# Designing a minibinder against Halomonas Cmr5

The target is the CRISPR type III-B/RAMP module-associated protein Cmr5 from Halomonas.

Target sequence: MPPTMIRELREKAAAARQRRDYHHRQFNQALANLKTLGSHCPGVSCPRVQAAGLVLAKATRSEVHAPFMTFADAIRDHARDLPKNSRGDGVKRLANRAVGYMRELAHHVDREAAAQRELQLFQYTLETIEAGTQAAKDSEASETASARWAK

Starting binder: SVSPAETAETLRQIDSIGDGDEGVEADAELAMAIFVKIRKEANDEDGGEMSDATLLKLMKLVDKIRKNRKLLALFALHLQKYLRENSQ

Co-folded model of the target and the binder:
Amino acid sequence: MPPTMIRELREKAAAARQRRDYHHRQFNQALANLKTLGSHCPGVSCPRVQAAGLVLAKATRSEVHAPFMTFADAIRDHARDLPKNSRGDGVKRLANRAVGYMRELAHHVDREAAAQRELQLFQYTLETIEAGTQAAKDSEASETASARWAK
Amino acid sequence: SVSPAETAETLRQIDSIGDGDEGVEADAELAMAIFVKIRKEANDEDGGEMSDATLLKLMKLVDKIRKNRKLLALFALHLQKYLRENSQ
């Protein structure tokens, strides 16, 4: 059975890896949902919103912010142009969903990065302990060899 | 829970660890005591995530230990002794 403290460090590293992988998957799911939202623009038939939505639908993990801002701006401009007593339920619902998914993306990328830092630190700590254990063994072996030669 | 003042004190103790041979045995004992304290903090924190303060202390301690080969070896020996005494 491995010593309790080393087991604890390994368990913490495994937990950090699981959190990183979970948030990575959740980011990708939220991104897919945002892209689908852009593709369909449910409840909104404005050509400029729809055009910005199609650009957003092609976004990647590394290039989503600018397409999202263009989409959000188009939605805002469309909402501003609606008649004063218009319900605007479709525009409001589309905006709220888009912002919601973008908030999910921001949350999950942040939590993924935090989990990655934890994982790296626990791995670094484990590697340090292994290096120290090896250094101690090397010193013991050298002392034993020297003692034999002194005879 | 750990106060900001206690964190600052622990960080000062880590900074006091030298990178030379003089006092390395005392430095190894201090490093081991700090490591045990950090382990206790990590185990007391809920949710399985370490606080930023605990992470910072662990990172700085491990960096110090790695910079001095004699300290690294002595720390490992102290850790092995601690683990044997607490592995029941």
């Amino acid at each position: 059975m491995p010593p309790t403290m080393i087991r604890e460090l390994r368990e913490k590293a495994a937990a950090a890896r699981q959190r990183r992988d979970y948030h990575h998957r959740q980011f990708n799911q939220a991104l897919a949902n945002l892209k689908t939202l852009g593709s369909h623009c449910p409840g909104v038939s404005c050509p400029r919103v729809q055009a910005a939505g199609l650009v957003l639908a092609k976004a990647t993990r590394s290039e989503v912010h600018a397409p999202f801002m263009t989409f959000a701006d188009a939605i805002r401009d469309h909402a501003r142009d609606l008649p004063k007593n218009s319900r605007g339920d479709g525009v409001k619902r589309l905006a709220n969903r888009a912002v919601g998914y973008m908030r999910e993306l921001a949350h999950h990328v942040d939590r993924e990065a935090a989990a990655q830092r934890e994982l790296q630190l626990f791995q670094y700590t484990l590697e340090t302990i292994e290096a120290g254990t090896q250094a101690a063994k090397d010193s013991e072996a050298s002392e034993t060899a020297s003692a034999r030669w002194a005879k | 829970s750990v106060s900001p003042a206690e964190t600052a004190e622990t960080l000062r103790q880590i900074d006091s660890i030298g990178d030379g041979d003089e006092g390395v045995e005392a430095d190894a004992e201090l490093a081991m005591a700090i490591f045990v304290k950090i382990r206790k903090e990590a185990n007391d924190e809920d949710g399985g995530e370490m606080s930023d303060a605990t992470l910072l202390k662990l990172m700085k301690l491990v960096d110090k230990i790695r910079k001095n080969r004699k300290l690294l070896a002595l720390f490992a020996l102290h850790l092995q002794k601690y683990l044997r005494e607490n592995s029941q």

All structures and binding effects described here come from computer predictions, not measurements.

## 1. A42M

Binder A42, in helix 2, hydrogen-bonds through its backbone to target K12. The methionine mutant outperforms the starting design in silico and becomes the current lead. M42 keeps that bond and adds side-chain contacts with target K12 and F122, probably filling space that alanine cannot reach. This apparently outweighs two losses: binder E49's salt bridge to target R19 and binder L83's contact with target I6.

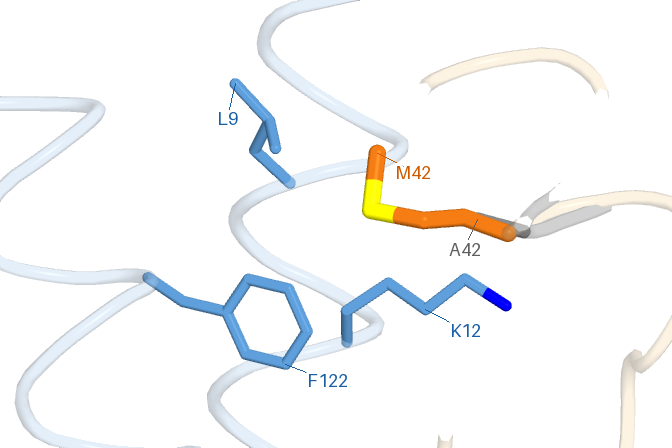
A42M beside target L9, K12 and F122, with the old side chain gray, the new one orange and target residues blue. Each close-up shows one of several predicted models, with close polar atoms joined by dashes; some don't hold up in repeat predictions, and the text doesn't count them.

## 2. F35I/A73V

Binder F35, in helix 2, rests against target M5 and T125, while A73, in helix 4, faces target A135 and A136. Computed binding drops sharply, and the lead stands. No reliable complex emerges, so the contacts cannot explain the result or implicate either substitution individually.

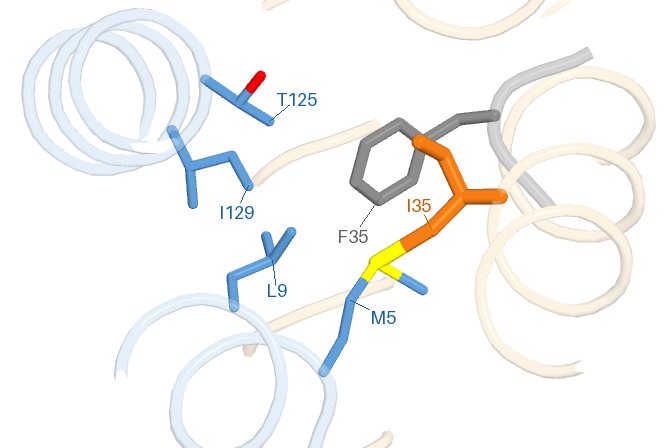
F35I with target M5, L9, T125 and I129.

## 3. F35I/E49L/L79F

Alongside F35I, this mutant changes binder loop residue E49, which touches target R19 and pairs with R111 but lies near the like-charged E118. It also changes helix 4's L79, which contacts target M5 and I129.

Predicted binding is essentially unchanged, and the mutant is set aside. I35 retains only target M5, L49 only R19, and binder Y82 loses M5, while F79 additionally reaches target I6. Gains and losses may cancel. Evidently F35I does not always disrupt the modelled complex.

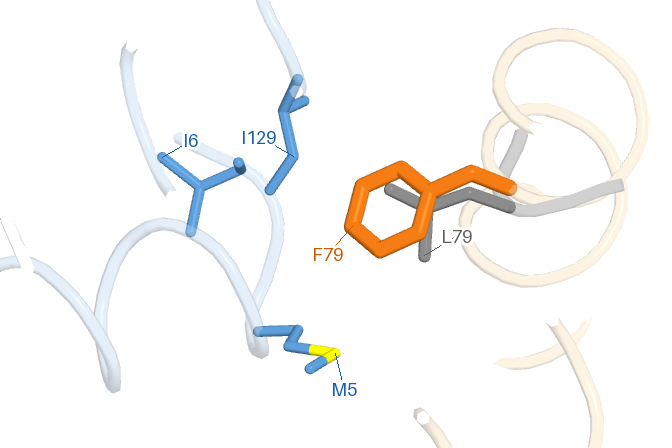
L79F with target M5, I6 and I129.

## 4. N43R/A73L/L77V

Binder N43, in helix 2, hydrogen-bonds to target E8. In helix 4, A73 meets target A135 and A136, and L77 meets A136. The mutant underperforms in silico and is dropped.

R43 only grazes E8 despite its complementary charge, and V77 loses steady contact. L73 keeps both alanines, but binder R69 loses target A135 and its salt bridge to D138, and binder L72 loses target T128. These losses may add up, though no single substitution can be blamed.

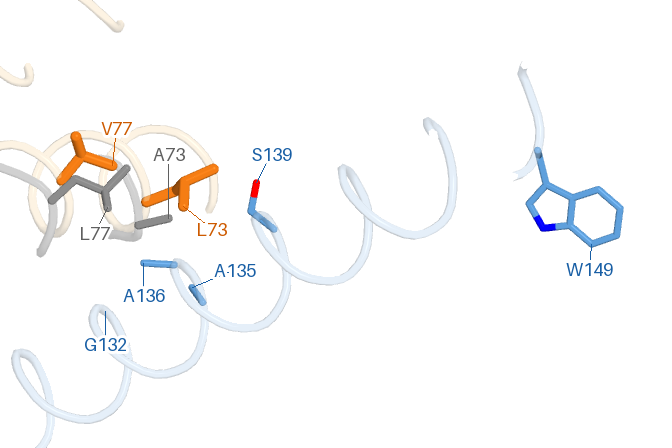
A73L/L77V with target G132, A135, A136, S139 and W149.

## 5. Y82A/L83I

Late in binder helix 4, Y82 touches target M5, and L83 touches P3 and M5. Computed binding holds about level, leaving the lead in place. Both positions let go of M5, although I83 keeps P3. Binder F35 loses target T125, while binder M32 picks up M5, which perhaps compensates.

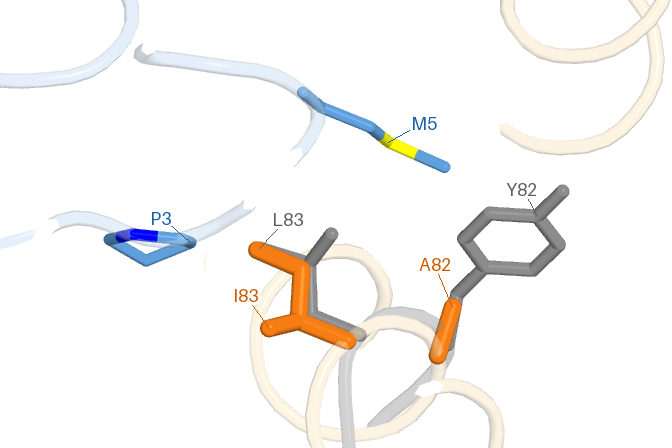
Y82A/L83I with target P3 and M5.

## 6. R39Q/L55M

Binder R39, in helix 2, contacts target M5 and forms a salt bridge with E8. L55, in helix 3, lies against target E118 and L121. The pair is predicted to strengthen binding, and both substitutions join the lead.

Q39 keeps M5 and hydrogen-bonds to E8, so a neutral partner seems sufficient there. M55 keeps leucine's contacts and extends to target R117, plausibly because it is longer and more flexible. Their separate contributions are unknown.

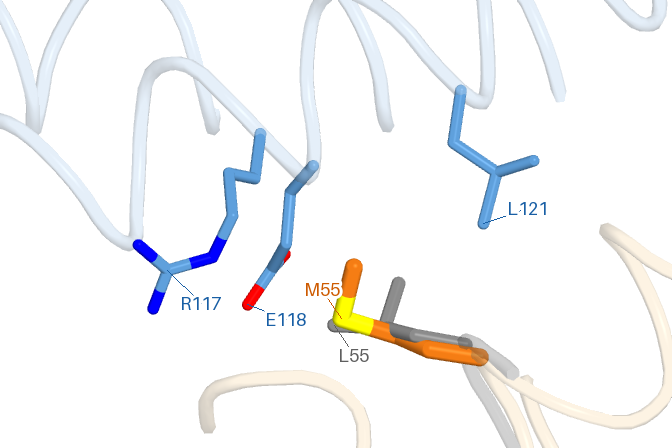
L55M with target R117, E118 and L121.

## 7. L72M

Binder L72, in helix 4, sits against target T128, A131 and G132. Methionine makes little difference in silico and is not adopted. It covers the same residues, suggesting that either aliphatic side chain fits. An added hydrogen bond from binder N43 to target K12 brings no evident benefit.

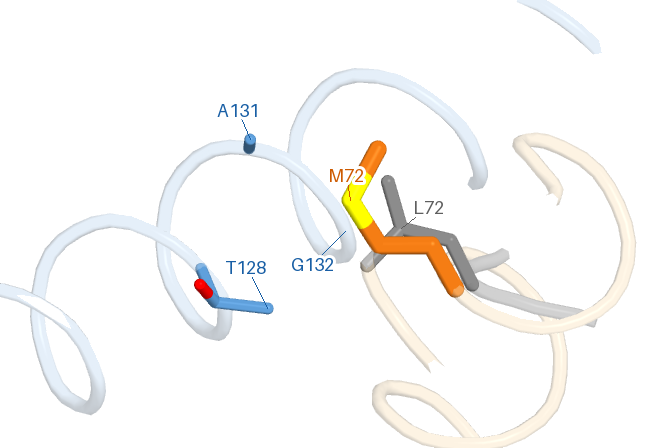
L72M with target T128, A131 and G132.

## 8. F35L/M59R

Binder F35 spans target M5 and T125, whereas M59, in helix 3, now only brushes target L121. The mutant performs on a par with the current lead in silico, and the lead stays. L35 gives up T125, while R59 lies along L121 and Y124, possibly offsetting the loss with its long side chain.

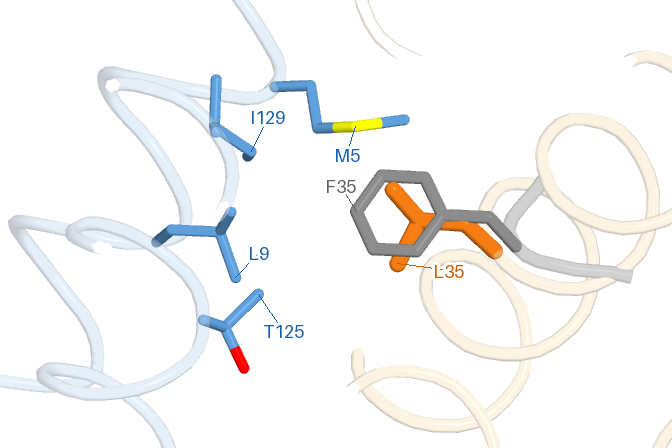
F35L with target M5, L9, T125 and I129.

## 9. R66L

Binder R66, in helix 3, lies against target Y124 and T128 and hydrogen-bonds to T128. Leucine is predicted to weaken binding severely and is rejected. With no credible complex to inspect, the likely explanation is that leucine lacks both arginine's reach and its hydrogen-bonding group.

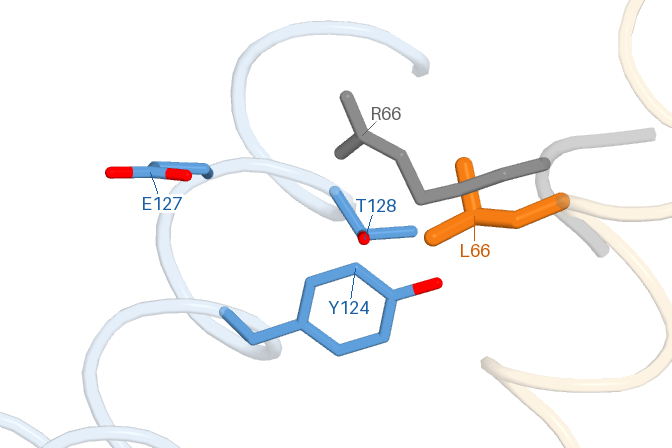
R66L with target Y124, E127 and T128.

## 10. L58V/R69Q

Binder L58, in helix 3, contacts target L121. R69, in helix 4, touches target A135 and pairs with D138. Computed binding falls steeply, and neither substitution is kept. The binder has no dependable placement. Valine is shorter and less suited to helices, and glutamine cannot form a salt bridge, so either could contribute.

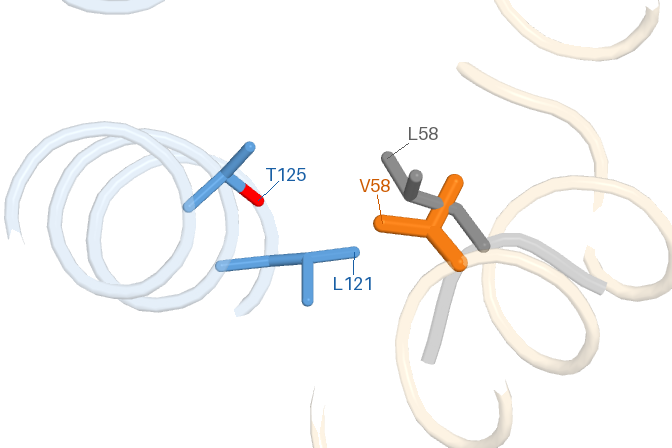
L58V with target L121 and T125.

## 11. F35M/Q80Y

Here binder F35, on target M5 and T125, changes together with helix 4's Q80, which only skims target T133. The mutant underperforms the current lead in silico and is discarded. M35 trades T125 for target L9, and Y80 meets target I6. These new hydrophobic contacts look reasonable and do not explain the decline.

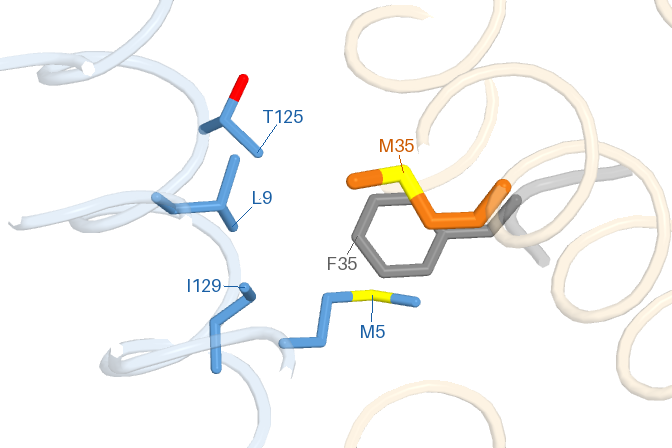
F35M with target M5, L9, T125 and I129.

## 12. L58V/D63H/R69N

Binder L58 and R69 again change, at their contacts with target L121 and A135/D138 respectively. So does helix 3's D63, which hydrogen-bonds to target Y124. Predicted binding is far weaker, and the lead is retained.

The binding mode is unresolved. Like mutant 10, this one shortens position 58 and removes the charge at 69, suggesting a shared cause without isolating it. The effect of D63H remains unknown.

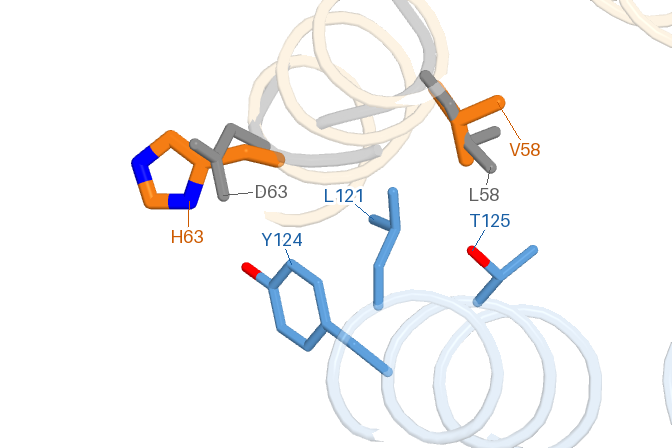
L58V/D63H, laid onto the earlier design's pose, with target L121, Y124 and T125.

## 13. L72F

Phenylalanine replaces binder L72 opposite target T128, A131 and G132. Computed binding goes down dramatically, so leucine stays. No trustworthy complex is predicted. Since methionine is tolerated, the trouble is probably shape: small target residues let the helices approach closely, leaving little room for a rigid ring.

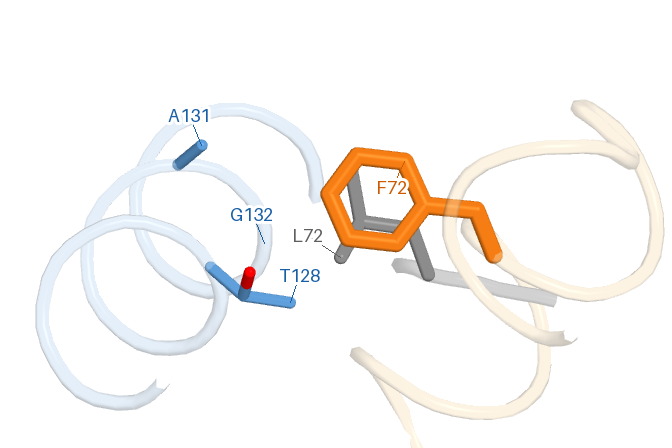
L72F with target T128, A131 and G132.

## 14. N43S

Serine replaces binder N43, a hydrogen-bond partner of target E8. Predicted binding scarcely moves, and the lead keeps asparagine. S43 makes the bond too, suggesting that either small polar side chain serves.

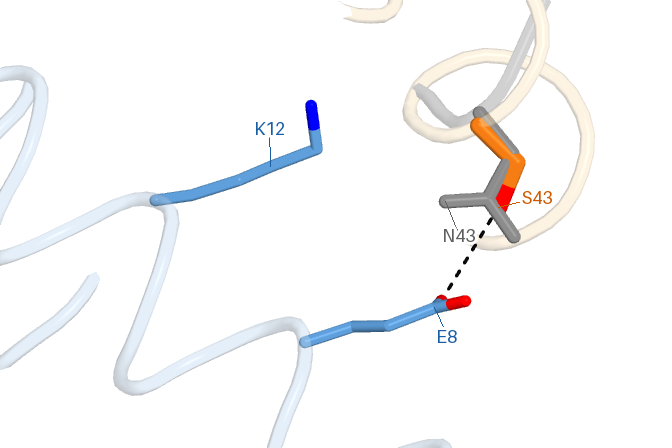
N43S with target E8 and K12.

## 15. A73I

Binder A73, facing target A135 and A136, becomes isoleucine. The mutant roughly matches the current lead in silico and is not carried forward. I73 keeps both contacts, although binder R69 loses its salt bridge to target D138 and binder L72 loses target T128.

Those losses alone therefore seem insufficient to explain mutant 4. Likewise, a branched side chain at 73 is not an obvious explanation for mutant 2.

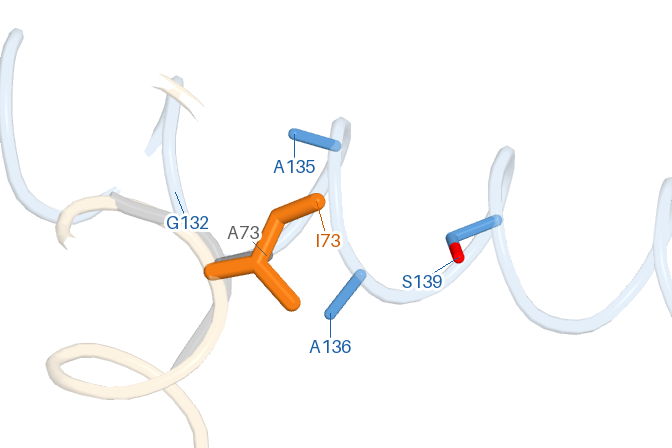
A73I with target G132, A135, A136 and S139.

## 16. E49R/V62A

Binder E49 touches target R19 and pairs with R111, close to E118. V62, in helix 3, nestles among target Y124, T125 and T128. The mutant underperforms heavily in silico and is abandoned.

It yields no convincing complex. Arginine could repel the target's two arginines, and alanine could leave a central cavity, but these possibilities cannot be separated.

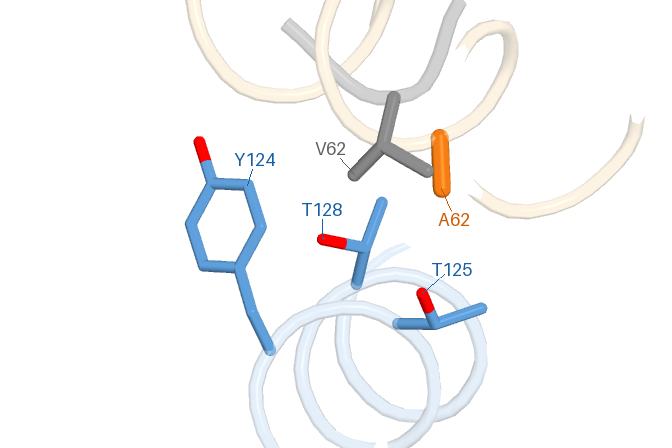
V62A with target Y124, T125 and T128.

## 17. M32L/M59Q/L83M

Binder M32, in helix 2, has no consistent target contact, M59 grazes target L121, and L83 touches target P3 and M5. Computed binding goes up, and all three substitutions enter the lead.

L32 still makes no lasting contact, Q59 settles against L121, and M83 adds target I6. Fuller coverage of these hydrophobic residues is a plausible reason, although no substitution is tested alone.

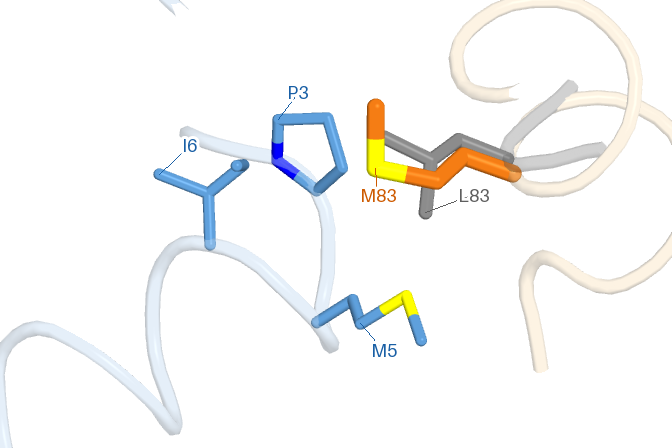
L83M with target P3, M5 and I6.

## The resulting design

Mutant 17 is the best design overall, carrying M32L/R39Q/A42M/L55M/M59Q/L83M. It far outperforms the start in silico, and its interface is predicted with confidence.

Final binder: SVSPAETAETLRQIDSIGDGDEGVEADAELALAIFVKIQKEMNDEDGGEMSDATMLKLQKLVDKIRKNRKLLALFALHLQKYMRENSQ

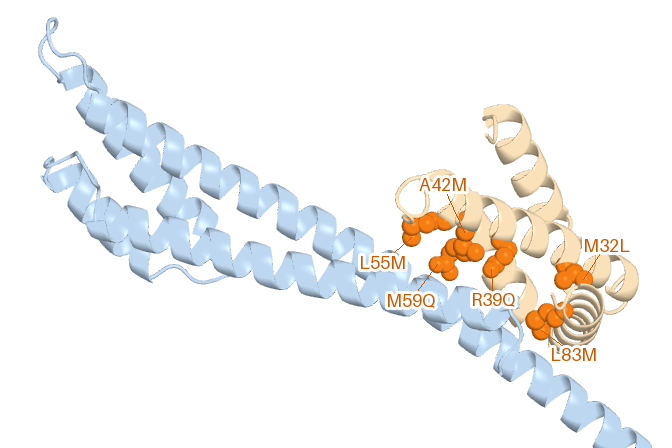
The final complex, with the target pale blue, the binder pale orange and side chains that differ from the start as orange spheres.

## What this target wants

The predictions favor close hydrophobic contact along the target helix running from R117 to D138. Binder L58, V62 and L72 line this surface, with leucine or methionine acceptable at 72. Binder R66 supplies a long side chain and a hydrogen bond to target T128, and binder D63 bonds to target Y124.

Around this core, the predictions favor flexible hydrophobic reach, most clearly from binder M42 to target K12 and F122. Binder M55, reaching target R117, and M83, covering target P3, M5 and I6, fit the pattern, although both arrive with other substitutions. Neutral polar residues at binder 39 and 43 suffice for target E8. Phenylalanine remains a sensible choice at binder 35, since every modelled replacement loses target T125.

The clearest substitutions to avoid are R66L and L72F. Shrinking binder 58 or 62, neutralizing 69 and reversing the charge at 49 also deserve caution, though their large predicted penalties appear only in combinations.